Scientist: The target is the ribonuclease P protein component from Actinomycetes, and the binder is a nanobody. Each chain is numbered sequentially from its first residue.
Target: MLLPRVNRLRSSDEIREVVNKGKRISSKLATLHYLPAETNRFAIVVSKAVGGAVVRNQVKRRLRAVLSGQTTHSPSISGVVRVRPGANRMSYQQVDSQIVEILEQIR
Starting nanobody, the first reference: EVQLVESGGGLVQAGGSLRLFCAASGFTVSDYWTAWLRQAPGKRREWVALIWSDGSTYYADSVKDRFTISRDNAKNTVSLQMNSLKPEDTAIYFCARIGTGGSILWGQGTQVTVSS

Predicted complex (target, then binder):
């Protein structure tokens, strides 16, 4: 069994609520929409402008790895990470730095 | 030492009003997000209302325009004004502080019962 992250936001209703009612933080990598949650849960949305399906899945996998590695000082959230074009050209370290920057802005 | 204590629950007739209070001790309430959640018998706990540290608010659709969350920084409390109460609002209501590091501090809960 893959270790499914209990941190995945999967319901389309929940994703819509987070996007429509949540707070928003933008960076060069992505826009984060968020609402509070009992545990951290994330959905990653990668625009077709980033690339084909293989490229988009690679970007998603990298972002999940970065998010999984973050034991953050931020509150627990349900988050929707909307990835900008150009994310496929960033290094792992650049992606990690951008995610940390976003999470540090959560208020 | 750090705690939340809810009060103000009780029995009320449908159409009535009730005000819940959440008293915080051991920390400054405005430094955190504070939420009210509720759990009815046999149902999952659901978010009711939230006040962010900056004072902005969120409400579940089921309570929007009937419930108002507010914060009193001088008294270090958060309250939930509940108007136009319906039997489906019957639940245990919990105050919660959503803090850094993913921790949630829970109160003990206060019962709200709305009779028809």
């Amino acid at each position: 069994m893959l270790l499914p992250r209990v941190n995945r936001l999967r319901s389309s209703d929940e994703i819509r609520e987070v996007v429509n009612k949540g707070k928003r933080i933008s960076s060069k990598l992505a826009t984060l929409h968020y609402l509070p949650a009992e545990t951290n849960r994330f959905a990653i949305v990668v625009s077709k402008a980033v690339g084909g399906a293989v490229v988009r899945n690679q970007v998603k996998r990298r972002l999940r790895a970065v998010l999984s590695g973050q034991t953050t000082h931020s509150p627990s959230i349900s988050g929707v990470v909307r990835v900008r074009p150009g994310a496929n050209r960033m290094s792992y370290q650049q992606v990690d730095s951008q995610i940390v920057e976003i999470l540090e802005q959560i208020r | 030492e750090v705690q939340l204590v809810e009060s103000g629950g009780g029995l009320v007739q449908a159409g009535g009003s009730l005000r819940l209070f959440c008293a915080a001790s051991g920390f400054t309430v405005s430094d955190y997000w504070t939420a009210w959640l509720r759990q009815a018998p046999g149902k999952r706990r659901e978010w009711v209302a939230l006040i962010w540290s900056d004072g902005s608010t969120y409400y579940a659709d089921s309570v929007k325009d009937r419930f108002t969350i507010s914060r009193d920084n001088a008294k270090n409390t958060v309250s939930l004004q509940m108007n136009s109460l319906k039997p489906e609002d019957t639940a245990i209501y919990f105050c919660a502080r959503i803090g850094t590091g993913g921790s949630i501090l829970w109160g003990q809960g206060t019962q709200v019962t709305v009779s028809s």
The structures and the effects on binding are all estimated from models, and no experiment has tested them. In the first trial, p.Ile98Ala trims a greasy CDR3 side chain to a methyl group. What happens?

Colleague: Computed binding stays level, so the reference is kept. Ile98 only grazes the target's Pro36, Pro75 and Ser76, while Ala98 rests against Pro75. Around it, the binder's Ser53 gains contact with Arg107, and Trp33 loses Tyr34, Pro75 and Ile77. A small nonpolar side chain is probably enough here, since the original one does little.

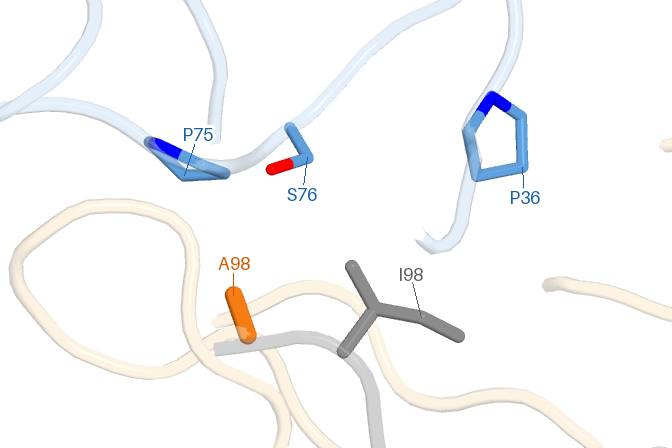
Close-up of p.Ile98Ala, with the old side chain in gray, the new one in orange and the target's Pro36, Pro75 and Ser76 in blue. In every panel, a dashed line is a polar contact in that particular model; only those that persist from model to model count as bonds in the text.

Scientist: The second trial goes to CDR2, where p.Asp54Trp puts a large aromatic in place of a small acid. How does it fare?

Colleague: It is far inferior by the score, and the reference stands. Asp54 forms a salt bridge with the target's Lys23. With Trp54 the model no longer settles on a reliable placement, so there are no new contacts to interpret. Trp carries no charge to pair with Lys23, which is a likely part of the loss.

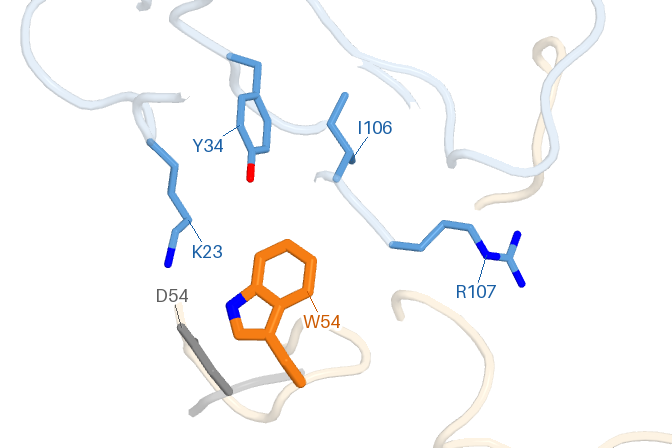
Close-up of p.Asp54Trp, with the target's Lys23, Tyr34, Ile106 and Arg107.

Scientist: Next come two CDR2 swaps together, p.Trp52Phe/p.Tyr59Phe. Both positions stay aromatic. Does the prediction move?

Colleague: Hardly at all: predicted affinity is about the same, and neither swap is carried forward. Trp52 lies against the target's Lys23 and Leu35, whereas Phe52 lies against Lys23 and Arg107. Residue 59 merely brushes Lys21 in either form, and nearby Tyr58 loses its packing on Glu17. An aromatic ring at 52 seems to be what counts, more than its exact size, though the pair doesn't separate the two swaps.

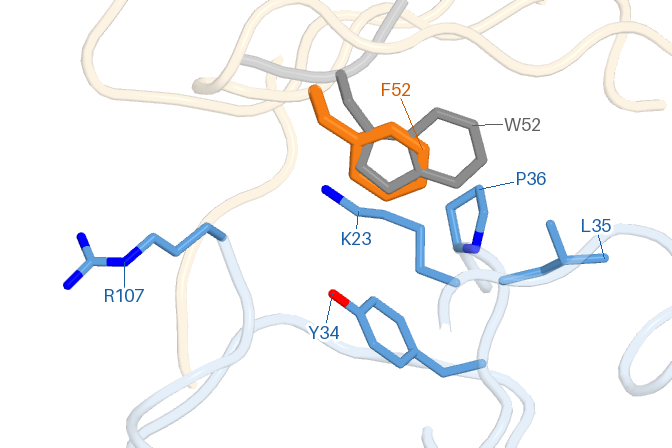
Close-up of p.Trp52Phe, with the target's Lys23, Tyr34, Leu35, Pro36 and Arg107.

Scientist: p.Leu50His, also in CDR2, exchanges an aliphatic side chain for a more polar ring. What is the outcome?

Colleague: No real change in computed binding, so Leu50 stays in the reference. Leu50 sits against the target's Pro36, and His50 does the same. The ring of His can still offer a flat surface to a proline, which may be why the swap is tolerated.

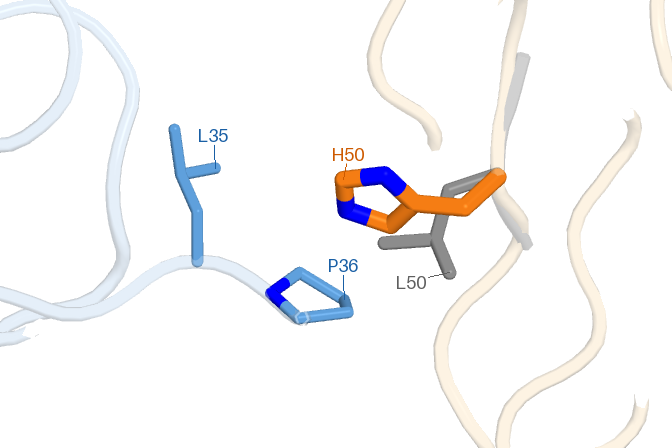
Close-up of p.Leu50His, with the target's Leu35 and Pro36.

Scientist: Back in CDR3, p.Ile104Ser replaces a bulky hydrophobic with a small polar residue. Where does that leave the design?

Colleague: It is predicted to bind more weakly, and the swap is dropped. Ile104 packs against the target's Glu38, probably along the carbon part of that side chain. Ser104 scarcely reaches it. The lost bulk is the simplest explanation.

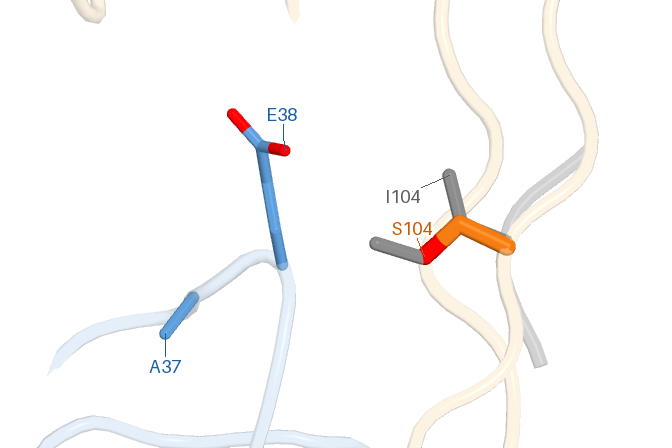
Close-up of p.Ile104Ser, with the target's Ala37 and Glu38.

Scientist: Position 54 comes up again, this time as p.Asp54Lys, which reverses the charge. What does the model say?

Colleague: Predicted affinity decreases, and the reference keeps Asp54. The salt bridge to the target's Lys23 is gone, and Lys54 lies along Arg107 instead. Trp52 also loses Leu35, and Tyr58 loses Glu17. A positive side chain probably suits this spot poorly, because the target already presents Lys23 and Arg107 there.

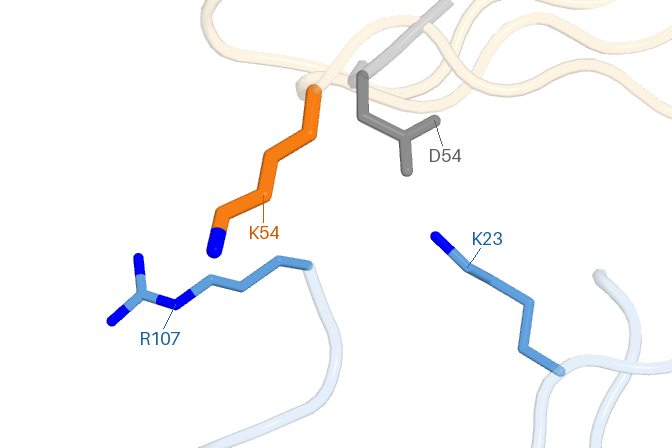
Close-up of p.Asp54Lys, with the target's Lys23 and Arg107.

Scientist: The following trial pairs two CDR3 swaps, p.Gly102Arg/p.Ile104Ser. Does the combination change the picture?

Colleague: The pair is inferior by the score, so the reference remains as it was. Gly102 skims the target's Glu38, Ser74 and Ser76, but Arg102 holds no lasting contact. Ser104 again just grazes Glu38, and the backbone hydrogen bond between the binder's Gly101 and the target's Ser74 disappears. Since p.Ile104Ser alone is also predicted to weaken binding, it may account for much of this; what Arg102 adds or costs can't be isolated.

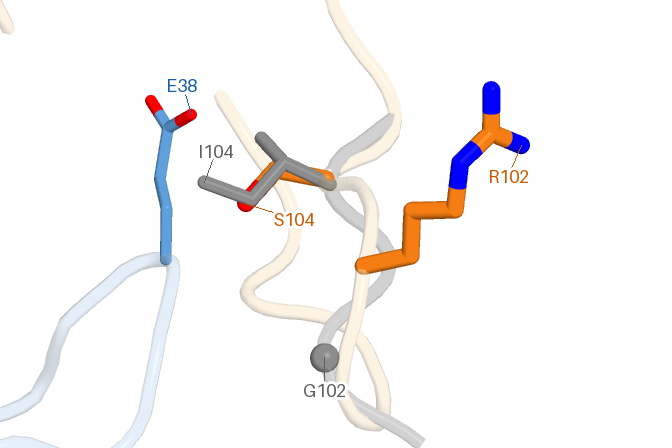
Close-up of p.Gly102Arg/p.Ile104Ser, with the old binder laid onto the new pose and the target's Glu38.

Scientist: What about p.Tyr59Asn, which removes an aromatic ring at the far end of CDR2?

Colleague: Computed binding neither rises nor falls appreciably, and Tyr59 is retained. The Tyr barely reaches the target's Lys21. In the new model the backbone of residue 59 forms a hydrogen bond to Lys21, yet that brings no visible benefit. The ring was doing little at the interface, so losing it probably costs little.

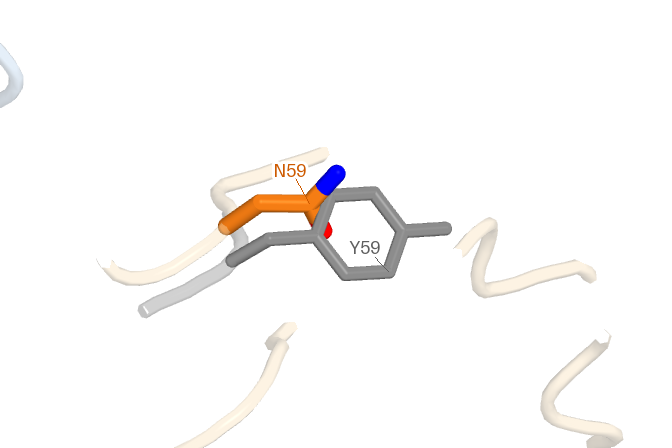
Close-up of p.Tyr59Asn, where no target residue is close enough to be drawn.

Scientist: A third swap at 54, p.Asp54Glu, keeps the negative charge and lengthens the side chain. Does the extra length matter?

Colleague: Apparently not: the two score alike, and Asp54 stays. Glu54 preserves the salt bridge with the target's Lys23. Taken with the Trp and Lys swaps, this suggests that the negative charge matters more than the exact reach.

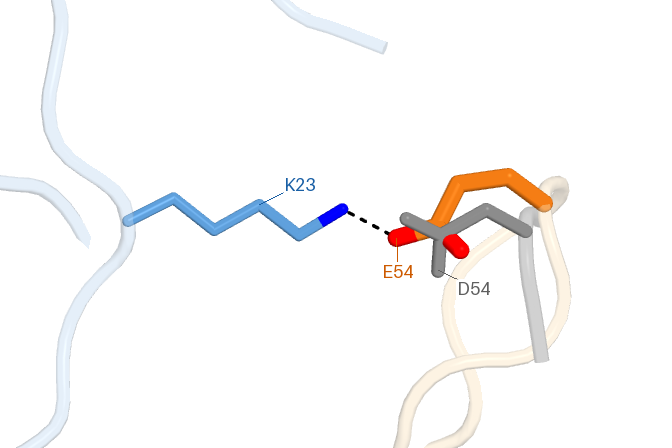
Close-up of p.Asp54Glu, with the target's Lys23.

Scientist: Now a pair spanning two loops, p.Ser53Tyr/p.Gly102Ser. One adds an aromatic in CDR2, the other a hydroxyl in CDR3. Do they help?

Colleague: There is no clear shift in predicted affinity, so neither is adopted. Ser53 just touches the target's Arg107, while Tyr53 packs against it. Gly102 skims Glu38, Ser74 and Ser76, and Ser102 makes a hydrogen bond to Ser76. Both contacts look better on paper, but the contacts alone don't explain why the total stays flat.

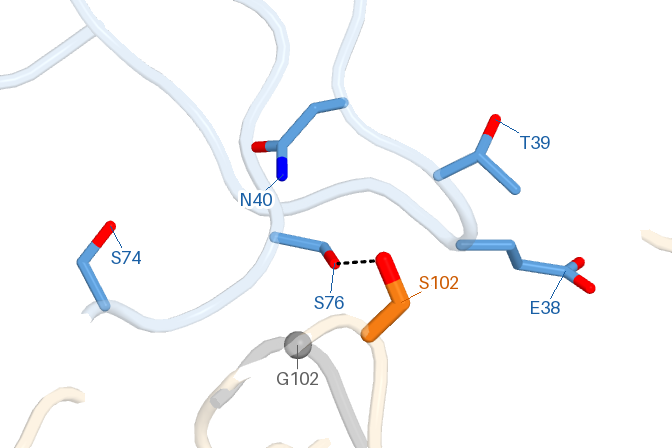
Close-up of p.Gly102Ser, with the target's Glu38, Thr39, Asn40, Ser74 and Ser76.

Scientist: p.Thr100Asp places an acid in the middle of CDR3. How is it received?

Colleague: It is predicted to bind more weakly, and Thr100 stays in the reference. Thr100 lightly touches the target's His73, Ser74 and Pro75; Asp100 packs on His73 alone. Away from the swap, Tyr58 gives up its contact with Glu17. One contact in place of several light ones is a possible reason, though the contacts give no firm answer.

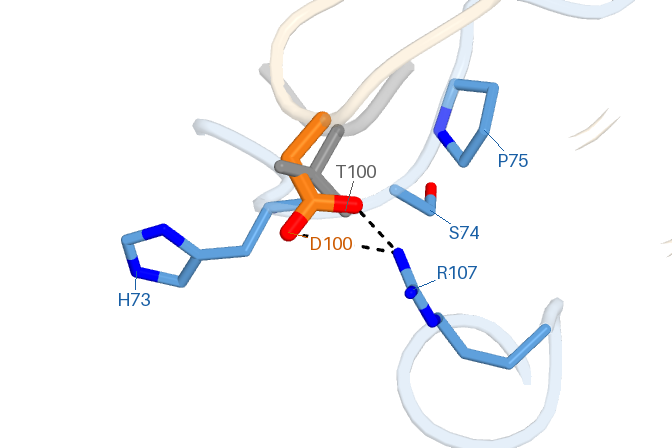
Close-up of p.Thr100Asp, with the target's His73, Ser74, Pro75 and Arg107.

Scientist: Position 52 returns with p.Trp52Thr, which takes the aromatic ring away altogether. What follows?

Colleague: Computed binding goes down sharply, and the swap is rejected. Trp52 covers the target's Lys23 and Leu35. With Thr52 the model finds no dependable pose, so its contacts can't be read. Phe was tolerated here, in a pair, and Thr is not, which fits a need for an aromatic surface.

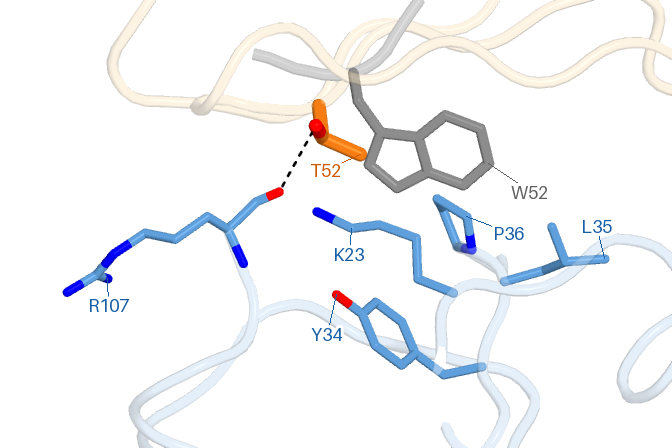
Close-up of p.Trp52Thr, with the target's Lys23, Tyr34, Leu35, Pro36 and Arg107.

Scientist: The next trial joins p.Tyr58Lys in CDR2 with p.Gly101Arg in CDR3, so two positive charges arrive at once. What is the verdict?

Colleague: The double swap is far inferior by the score, and the reference is unchanged. Tyr58 hydrogen-bonds to the target's Glu17 and packs on Glu17, Lys21 and Leu35. Lys58 forms a salt bridge with Glu17 and still rests on Lys21 and Leu35, while residue 101 keeps its backbone hydrogen bond with Ser74. The damage shows elsewhere: Arg45 loses its salt bridge with Glu38, Ile104 leaves Glu38, and Trp47 leaves Ala37. Losing that charge pair is a plausible contributor, but neither swap can be blamed separately.

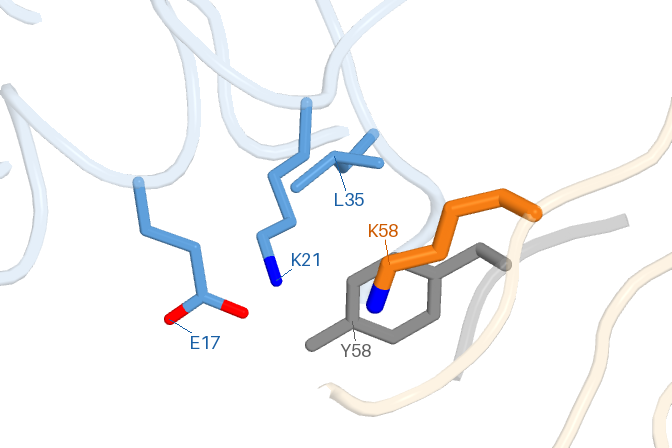
Close-up of p.Tyr58Lys, with the target's Glu17, Lys21 and Leu35.

Scientist: Another pair in CDR2 is p.Ser53Glu/p.Tyr58Val. It adds an acid and removes an aromatic. Which way does it go?

Colleague: Neither way: predicted affinity is roughly equal, and the pair is left out. Glu53 only brushes the target's Lys23 and Arg107. Val58 keeps Lys21 but loses Glu17 and Leu35. Trp47 moves from Pro36 and Ala37 to Lys21, Ile98 gains Pro36, and Trp106 loses Glu38. The negative charge of Glu53 near two positive residues may offset some of the losses, but the paired trial can't confirm it.

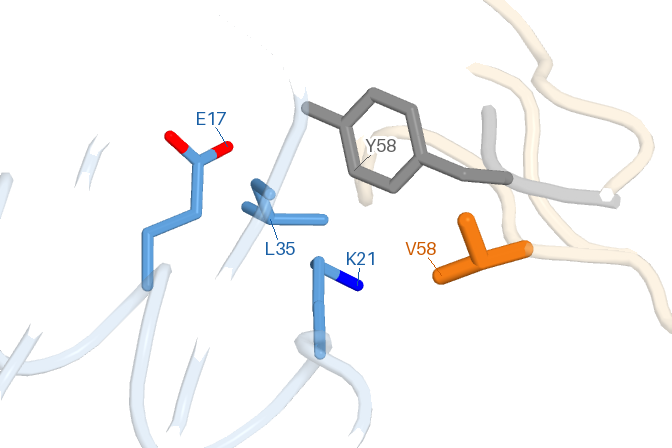
Close-up of p.Tyr58Val, with the target's Glu17, Lys21 and Leu35.

Scientist: p.Thr57Leu, a single CDR2 swap, turns a small polar side chain into a larger greasy one. What changes?

Colleague: This one is superior by the score, so it is carried forward and the reference now contains Leu57. Neither Thr57 nor Leu57 makes lasting contact with the target. The contacts therefore don't explain the gain, and any effect is presumably indirect.

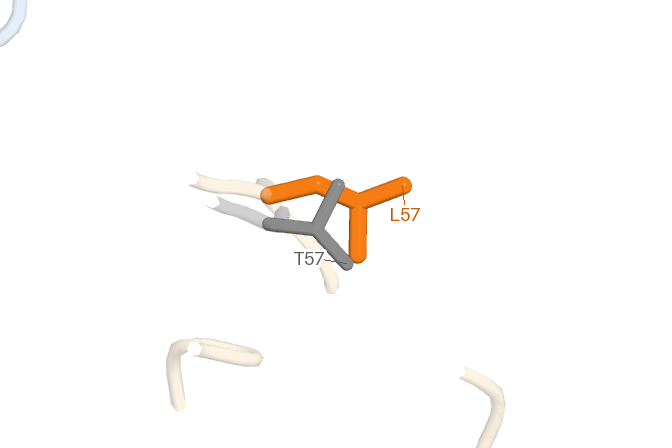
Close-up of p.Thr57Leu, where no target residue is close enough to be drawn.

Scientist: On that new reference, p.Trp52Tyr/p.Thr100Arg swaps one aromatic for another in CDR2 and brings a long positive side chain into CDR3. What is predicted?

Colleague: Predicted affinity increases, and both swaps join the reference. In the Leu57 model, Trp52 packs on the target's Lys23, Tyr34, Leu35 and Pro36; Tyr52 packs on Lys23 and Arg107. Thr100 had only light contacts, whereas the Arg100 side chain hydrogen-bonds to the backbone of His73 and Ile106 and packs on His73, Ser74 and Pro75. It does so despite sitting near the like-charged Arg107, and despite Tyr58 losing its contacts with Glu17 and Lys21. The long, polar reach of Arg100 is a likely source of the gain, but the trial doesn't isolate it from Tyr52.

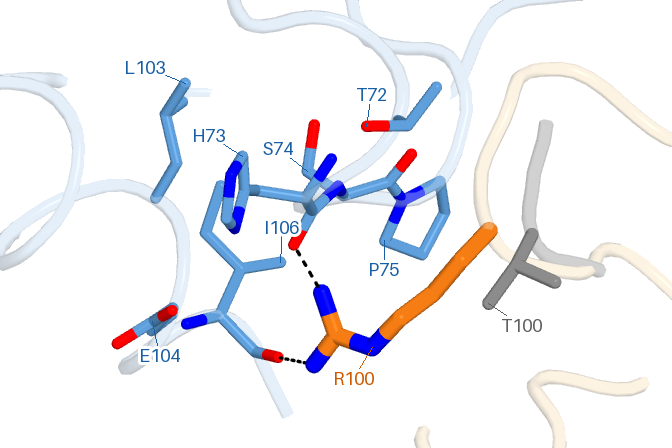
Close-up of p.Thr100Arg, with the target's Thr72, His73, Ser74, Pro75, Leu103, Glu104 and Ile106.

Scientist: With those in place, p.Gly99Arg sets a second Arg beside the first. Does it add anything?

Colleague: Yes, it is predicted to bind more tightly, and Arg99 enters the reference. Its own contacts hardly differ: like Gly99, it just skims the target's Ser74, Pro75 and Ser76. The gains are around it, with Leu37 reaching Glu38, Ile98 reaching Pro75, and Arg100 adding a hydrogen bond to the backbone of Glu104. The benefit may thus come through its neighbors, which is a tentative reading.

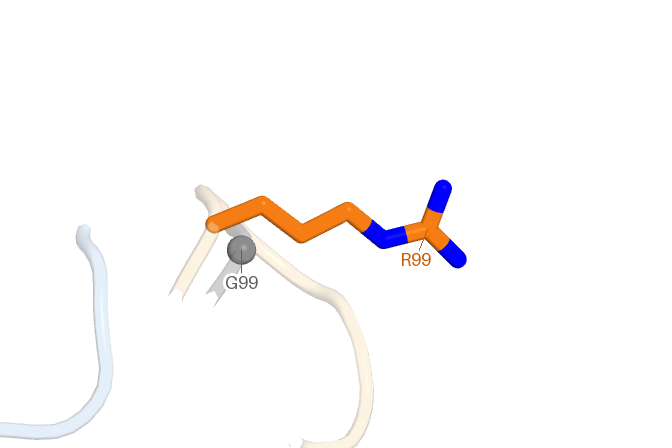
Close-up of p.Gly99Arg, where no target residue is close enough to be drawn.

Scientist: So which design ends up on top?

Colleague: The last reference, which carries p.Trp52Tyr/p.Thr57Leu/p.Gly99Arg/p.Thr100Arg. Its computed binding is far above that of the starting nanobody, and its modeled interface is confident.
Final nanobody: EVQLVESGGGLVQAGGSLRLFCAASGFTVSDYWTAWLRQAPGKRREWVALIYSDGSLYYADSVKDRFTISRDNAKNTVSLQMNSLKPEDTAIYFCARIRRGGSILWGQGTQVTVSS

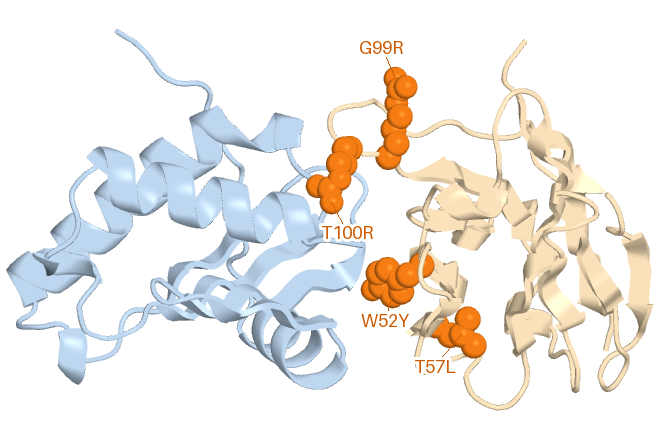
The whole final complex, with the target in pale blue, the binder in pale orange, and the side chains that differ from the start as orange spheres.

Scientist: What does this target want from a binder, then?

Colleague: The predictions favor an acid at 54, facing the target's Lys23: Asp and Glu score alike, while Lys and Trp do worse. They favor an aromatic at 52, where Trp, Phe and Tyr all appear in designs that hold up and Thr fails badly. At 104 they favor a bulky hydrophobic against Glu38, and Ser is best avoided.

At 100, Arg appears in the improved pair and reaches the target's backbone around His73 and Ile106, while Asp weakens the prediction. Arg99 and Leu57 also help, although their own contacts don't show why.

Other places are forgiving. Position 50 accepts Leu or His against Pro36, 98 accepts Ile or Ala, and 59 tolerates Asn. At 58, Val is tolerated alongside Glu53, but Lys alongside Arg101 is not, so that position stays unresolved.

Trp33, Arg45, Trp47, Ser56, Asp61 and Trp106 are never swapped. In the final model Trp33 covers Tyr34, Pro36 and Pro75, Arg45 pairs with Glu38, and Asp61 pairs with Lys21, so keeping them is the cautious choice. Overall, the predictions favor acids facing the target's lysines, aromatics over its Lys23 and proline surface, and a long polar side chain reaching the backbone near His73. They warn against positive charge at 54 and against losing bulk at 52 or 104.